Interviewer: What is the target, and where does the binder sit?

Designer: It is an archaeal nicotinamide-nucleotide adenylyltransferase. The site is mostly loops and helices, and a 69-residue minibinder lays two helices against it. Every structure and outcome here is computed, and none is measured.

Interviewer: The target sequence is: MRRAFYIGRFQPFHLGHYSLIKDIARDADEVVIGIGSAQKSHEPKNPFTAGERVMMIKHALEDAGIKHYAIPLEDLQRNAVWVSHIISMTPPFDVVYSNNPLVVRLFQESGILVEQPPMYQREGYSGSEIRKRMLRGEDWKSLVPAAVIDVIDEIDGVNRLKSVSKSDKDYRD

The starting binder is: MFLSKEQRQEIINELEDILEEKEDIIDDIHDEVQDNPKVTKAEQKLGYKIMYELMDSMFAIERIIRLLE

Co-folded model of the target and the binder:
């Protein structure tokens, strides 16, 4: 049994995440999905709860037949204990996939194997761009798996994002 | 050094808040530049350079925190 670990915020889960996880699943039997900043929701950069992000990931990866565990992980203020915290909260994994240089450094310092997947092989998507399109009434649905559209429609997520962004002046340039 | 234990902990708390802010910036930059077709290769390279500079400052702050503990 080979198990991989992949962490992101997933605000929301999008096709870039999905493509990477599909690539990982070619070489791993199961994928542990760490949902970072799990405590953040109802803010312009983090509109969706950890539970809602679990729903997005679960439905999208089940549709793809990918065996996985979606694990919410709260932020910690100390990098020195961050890897130990993750290990305590997750199923055992053999390899971490990431191109985030902080994630790479912290796992490498703990002696855990890290793979850095080639960036040129994925379609580039950005949670920030998707949220901007939601706010502007532009097409965001083509950037996410169908299961994610269903979750966002169920929770009225676009209107939530609009509501929380009206009170945040940092989003009004 | 004649800082009280309470004064040292107050400084540590402030430094920990700064670490969290820098971590958030790293994550934001990473989200914007990773495999994004609207971002040029030059912009992506700059984004990674900034992330590495933030990491260097975070590690320096962590060393200061260990001295205060």
């Amino acid at each position: 049994m080979r198990r991989a670990f992949y962490i992101g915020r997933f605000q929301p889960f999008h096709l870039g995440h999905y493509s990477l996880i599909k690539d990982i699943a070619r070489d791993a039997d199961e994928v542990v999905i760490g949902i970072g900043s799990a405590q953040k929701s109802h803010e312009p950069k983090n509109p969706f709860t950890a539970g809602e992000r679990v729903m997005m990931i679960k439905h999208a990866l089940e549709d793809a037949g990918i065996k996985h565990y979606a694990i919410p992980l709260e932020d910690l203020q100390r990098n020195a204990v961050w890897v130990s915290h993750i290990i305590s909260m997750t199923p055992p994994f053999d390899v971490v996939y990431s191109n985030n240089p902080l994630v790479v450094r912290l796992f490498q310092e703990s002696g855990i194997l890290v793979e850095q997947p080639p960036m040129y092989q994925r379609e580039g998507y950005s949670g920030s761009e998707i949220r901007k399109r939601m706010l502007r009434g532009e097409d965001w649905k083509s950037l996410v798996p169908a299961a994610v559209i269903d979750v966002i429609d169920e929770i009225d997520g676009v209107n939530r994002l609009k509501s929380v962004s009206k009170s945040d002046k940092d989003y009004r340039d | 050094m004649f800082l009280s234990k309470e004064q040292r902990q107050e400084i540590i708390n402030e430094l920990e808040d700064i670490l969290e802010e820098k971590e958030d910036i790293i994550d934001d930059i990473h989200d914007e530049v990773q495999d994004n077709p609207k971002v040029t290769k030059a912009e992506q390279k700059l984004g990674y350079k900034i992330m590495y500079e933030l990491m260097d400052s975070m590690f320096a702050i962590e060393r200061i925190i260990r001295l205060l503990e």

In what direction, if any, would D24->T with D35->F move binding?

Designer: Sharply upward, by prediction, so this design becomes the template, the basis for further changes. Both positions are in helix 1. Binder D35 forms a salt bridge with target R122, whereas F35 nestles among target H14, G16, H17, Y120 and Y125. Binder T24 rests against target K45, giving up a salt bridge to K40 but escaping the like charge of D75. Filling an aromatic pocket plausibly drives the gain, though this design alone cannot separate the changes.

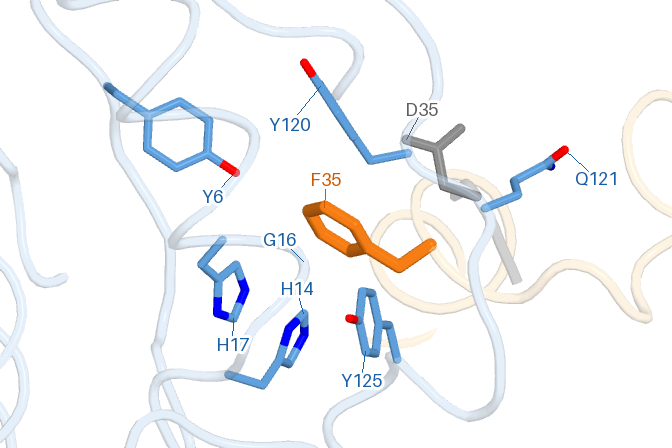
D35->F, with the old side chain gray, the new one orange, and target residues including H14, H17, Y120 and Y125 blue. Only one of the repeated predictions is pictured each time, with dashes for its possible hydrogen bonds; a bond that most other predictions lack is treated as absent in the text.

Interviewer: Is it true that E20->L would leave binding unaffected?

Designer: Yes, essentially, in the predictions, and the template stays. In helix 1, glutamate pairs with target K40 and hydrogen-bonds to Q77, but sits near the acidic D75. Leucine simply lies against D75 and Q77, so lost attraction and relieved repulsion may cancel.

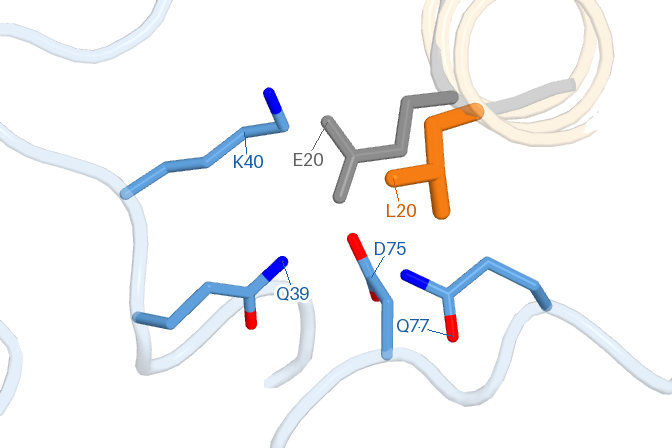
E20->L beside target Q39, K40, D75 and Q77.

Interviewer: Is the R66->K design a stronger or weaker binder than the template?

Designer: Neither; it is predicted to be about on par, and is not kept. This helix 2 arginine has no consistent partner on the target, and lysine only grazes target A80.

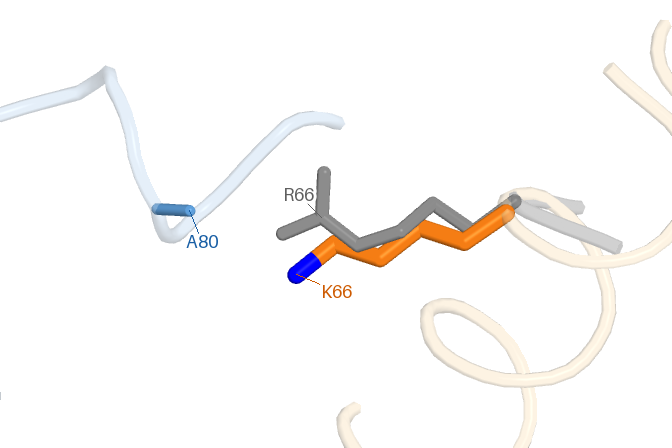
R66->K near target A80.

Interviewer: After M55->L, does the binder hold the target more or less avidly?

Designer: Far less avidly, the predictions suggest, so methionine stays. From helix 2 it reaches target P101, L102 and R105. Leucine misses R105 here, and binder Y48, M58 and F59 lose contacts with the same patch. The shorter, branched side chain may fit this surface less well than flexible methionine.

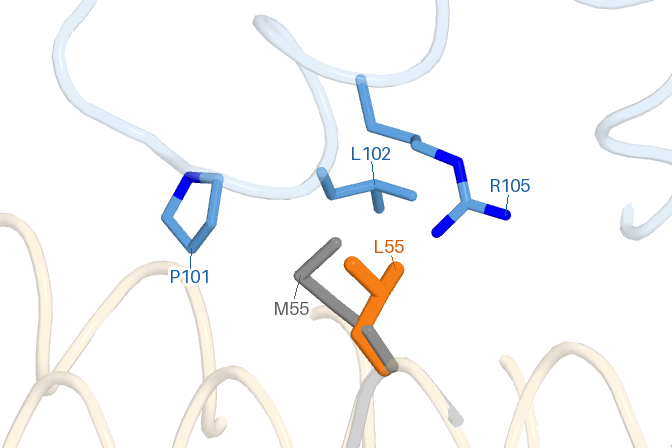
M55->L with target P101, L102 and R105.

Interviewer: After E69->Q, how well does it bind?

Designer: Less well than before, as modelled, so the template keeps E69. This terminal residue's salt bridge to target R78 becomes a neutral hydrogen bond, suggesting that the charge itself matters.

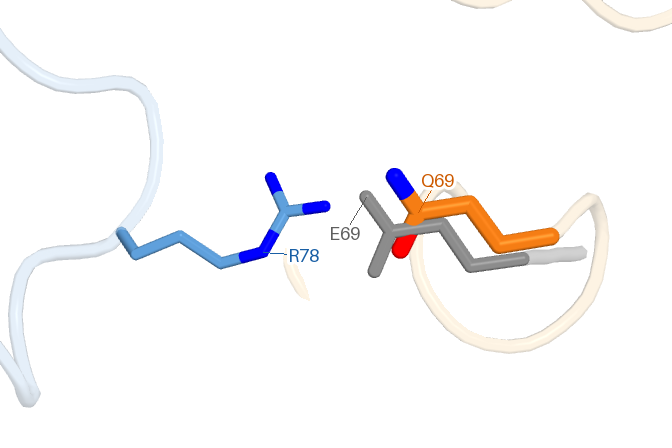
E69->Q beside target R78.

Interviewer: Does P37->G disrupt association with the target?

Designer: No, it is predicted to promote association, and this becomes the template. In the loop between the binder's helices, proline leans on target Q121, R122 and E123. Glycine instead makes a backbone hydrogen bond with E123, and binder Q44 gains a hydrogen bond to target Q121. Glycine's flexibility and free backbone NH may help the loops pair.

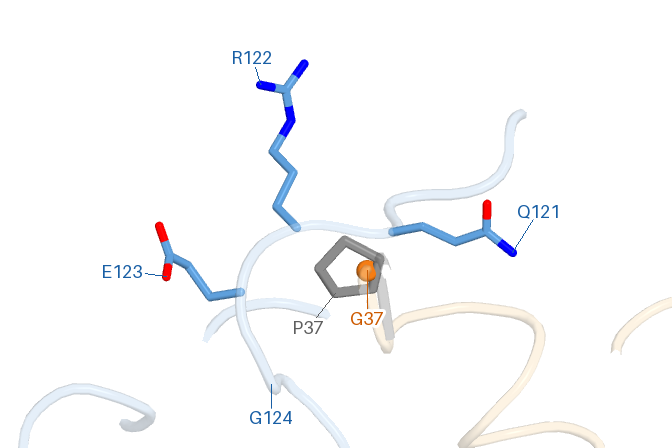
P37->G alongside target Q121, R122, E123 and G124.

Interviewer: Which way, if any, would T24->D move binding?

Designer: Predicted binding stays put, and so does the template. Aspartate trades contact with target K45 for a salt bridge to K40, while binder D27 loses its bridge to target R9 and bonds to N100. Since this reversal matters so little, F35 probably accounts for the earlier large gain.

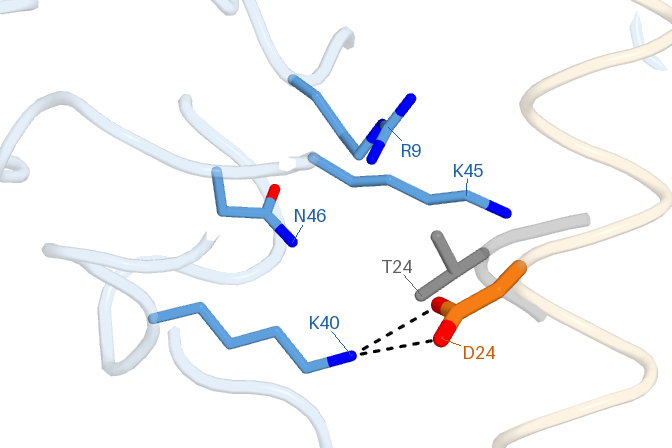
T24->D among target R9, K40, K45 and N46.

Interviewer: Would F35->Y, G37->H and M58->Y together leave binding unaffected?

Designer: No, binding is expected to drop, so none is kept. Binder Y35 hydrogen-bonds to target Y6 but no longer packs against Y120 and Y125. Binder H37 bonds to the backbone of target G124 instead of E123. In helix 2, Y58 still touches target L102 and adds a bond to N79. The new polar contacts may not repay the lost aromatic packing, but no single change can be blamed.

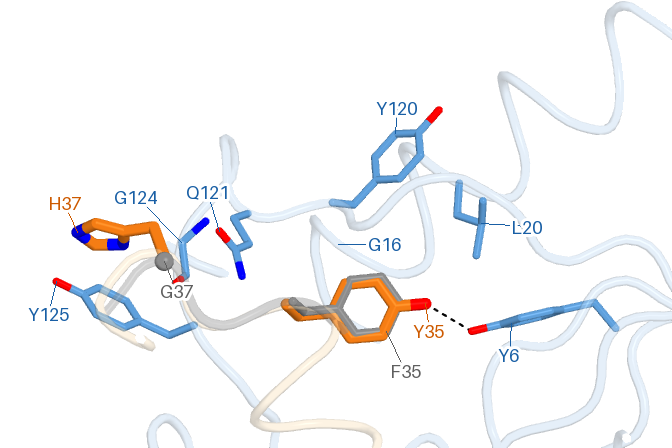
F35->Y and G37->H with target residues including Y6, Y120, G124 and Y125.

Interviewer: Is a design with E20->L, T24->D and D31->E stronger or weaker than the template?

Designer: Stronger, by prediction, and it becomes the template. Binder L20 rests on target Q77, removing a negative charge near D75, and binder D24 now bridges to target R9, K40 and K45. Further along helix 1, E31 keeps the aspartate's contacts with target H14, S126 and G127 but loses H17. The first two changes each look neutral alone, so either E31 or the combination may be responsible.

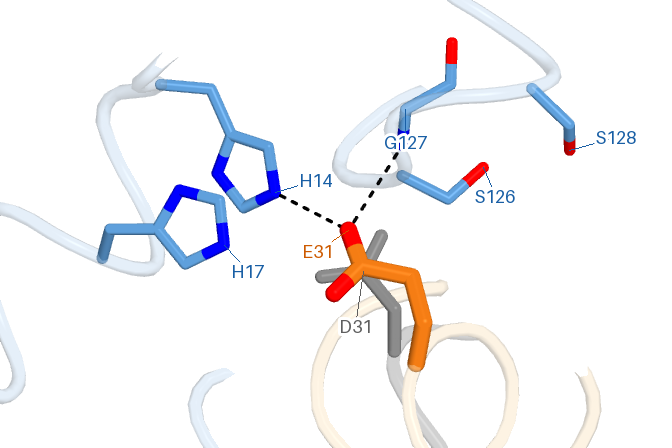
D31->E with target H14, H17, S126, G127 and S128.

Interviewer: How well does it bind after Y48->F?

Designer: About as well as before, in the predictions, and the template is unchanged. This helix 2 ring loses its hydrogen bond to the backbone of target N99 but still covers P101 and M119, so the hydroxyl seems dispensable.

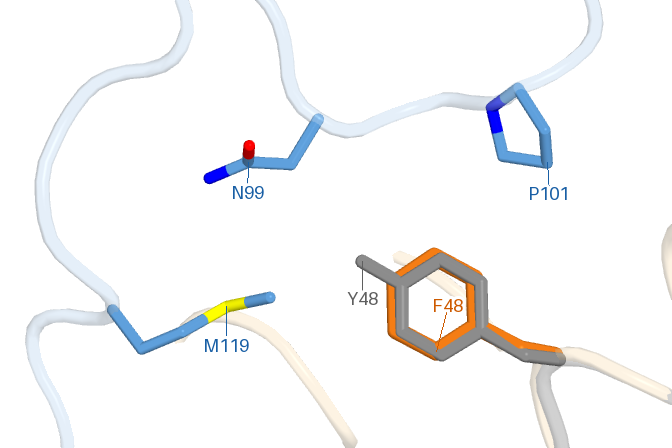
Y48->F beside target N99, P101 and M119.

Interviewer: Do Q34->F, Y52->N and M55->L disrupt association?

Designer: Yes, computed association weakens, and the design is set aside. In helix 1, F34 replaces glutamine's hydrogen bonds to target N99 and P118 with broader packing and a backbone bond to Y120. In helix 2, N52 only brushes target P101, where tyrosine sits against it. Binder L55 is a suspect, given its result alone, although here it still reaches target R105.

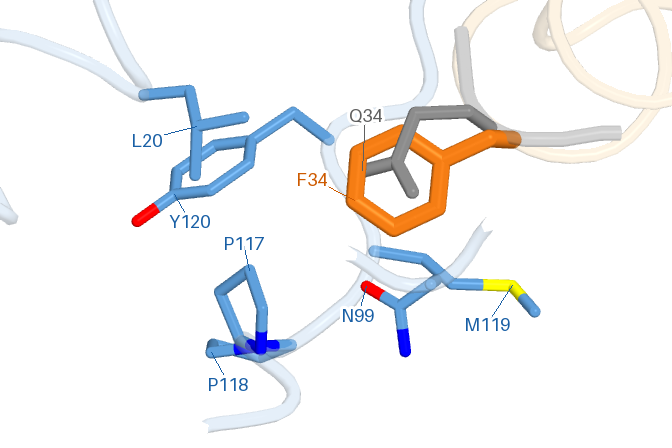
Q34->F with target residues including L20, N99, P118, M119 and Y120.

Interviewer: And do Q34->M and I65->E interfere with association?

Designer: Yes, they are predicted to, so neither is kept. Binder M34 also loses glutamine's hydrogen bonds, while gaining backbone bonds to target Y120 and Q121. In helix 2, E65 loses isoleucine's faint contact with target R78. The salt bridges from binder E16 to target R78 and binder D24 to target R9 also disappear. Either change could be at fault.

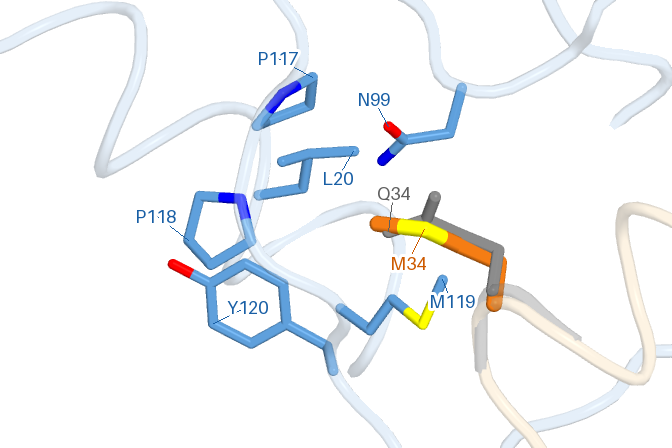
Q34->M with target residues including L20, N99, M119 and Y120.

Interviewer: In what direction, if any, would D28->N move binding?

Designer: In none, as modelled, so the template stands. This helix 1 residue exchanges salt bridges with target R9 and K45 for a hydrogen bond to R9. Neighboring binder acids may be enough for that basic patch.

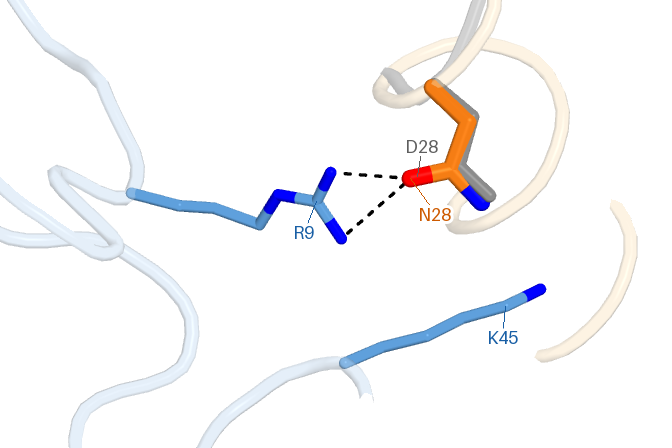
D28->N beside target R9 and K45.

Interviewer: Is it true that K38->Y would leave binding unaffected?

Designer: Yes, predicted binding is much the same, and lysine stays. In the binder's loop it forms a salt bridge with target E123, while tyrosine merely skims E123, G124, E129 and R133. That bridge seems to contribute little.

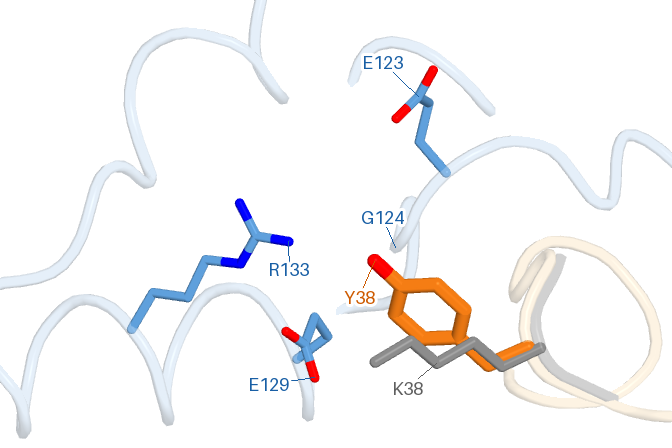
K38->Y near target E123, G124, E129 and R133.

Interviewer: Do E16->Q, E32->L and F35->N make a stronger or weaker binder?

Designer: A far weaker one, by prediction, so these helix 1 changes are dropped. Binder Q16 loses the salt bridge to target R78, and binder L32 loses the hydrogen bonds to target S126 and S128. Binder N35 leaves the aromatic pocket and hardly meets the target. The missing ring is probably a major cost, though it is not isolated here.

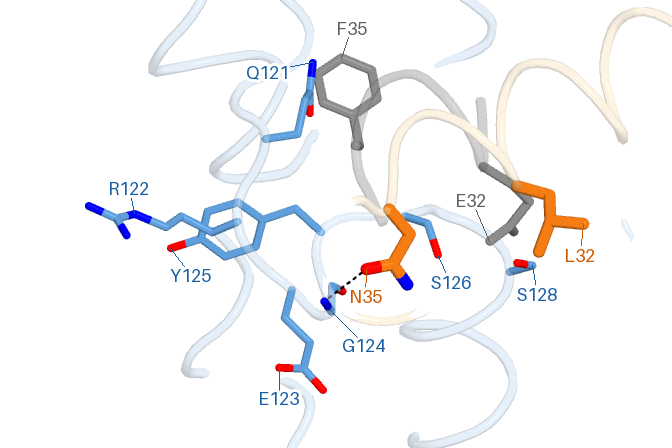
F35->N and E32->L with target residues including E123, G124, S126 and S128.

Interviewer: Which design comes out best overall?

Designer: The one carrying E20->L, D31->E, D35->F and P37->G, with position 24 back to aspartate. It is predicted to bind far better than the start, with a confidently modelled interface. Its sequence is: MFLSKEQRQEIINELEDILLEKEDIIDDIHEEVQFNGKVTKAEQKLGYKIMYELMDSMFAIERIIRLLE

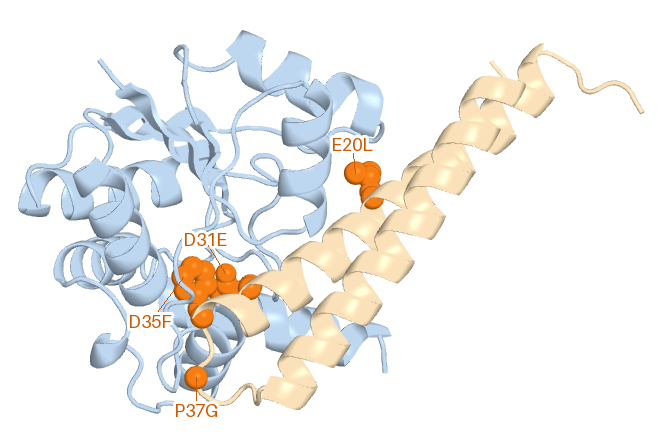
The whole final complex, with the target pale blue, the binder pale orange and side chains that differ from the start as orange spheres.

Interviewer: What does this target want from a binder?

Designer: The predictions favor phenylalanine at binder position 35, among target H14, H17, Y120 and Y125, and methionine at 55, across target P101, L102 and R105. They favor glycine at 37 for backbone pairing and an acid at 69 for target R78. Binder L20, D24 and E31 are favored as a set, with D24 facing the basic patch of target R9, K40 and K45. Binder positions 28, 38, 48 and 66 tolerate the changes tried.

The predictions argue against leucine at 55, proline at 37, glutamine at 69 and, probably, small polar residues at 35. Hydrophobic replacements for binder Q34 also call for caution, although they appear only alongside other changes.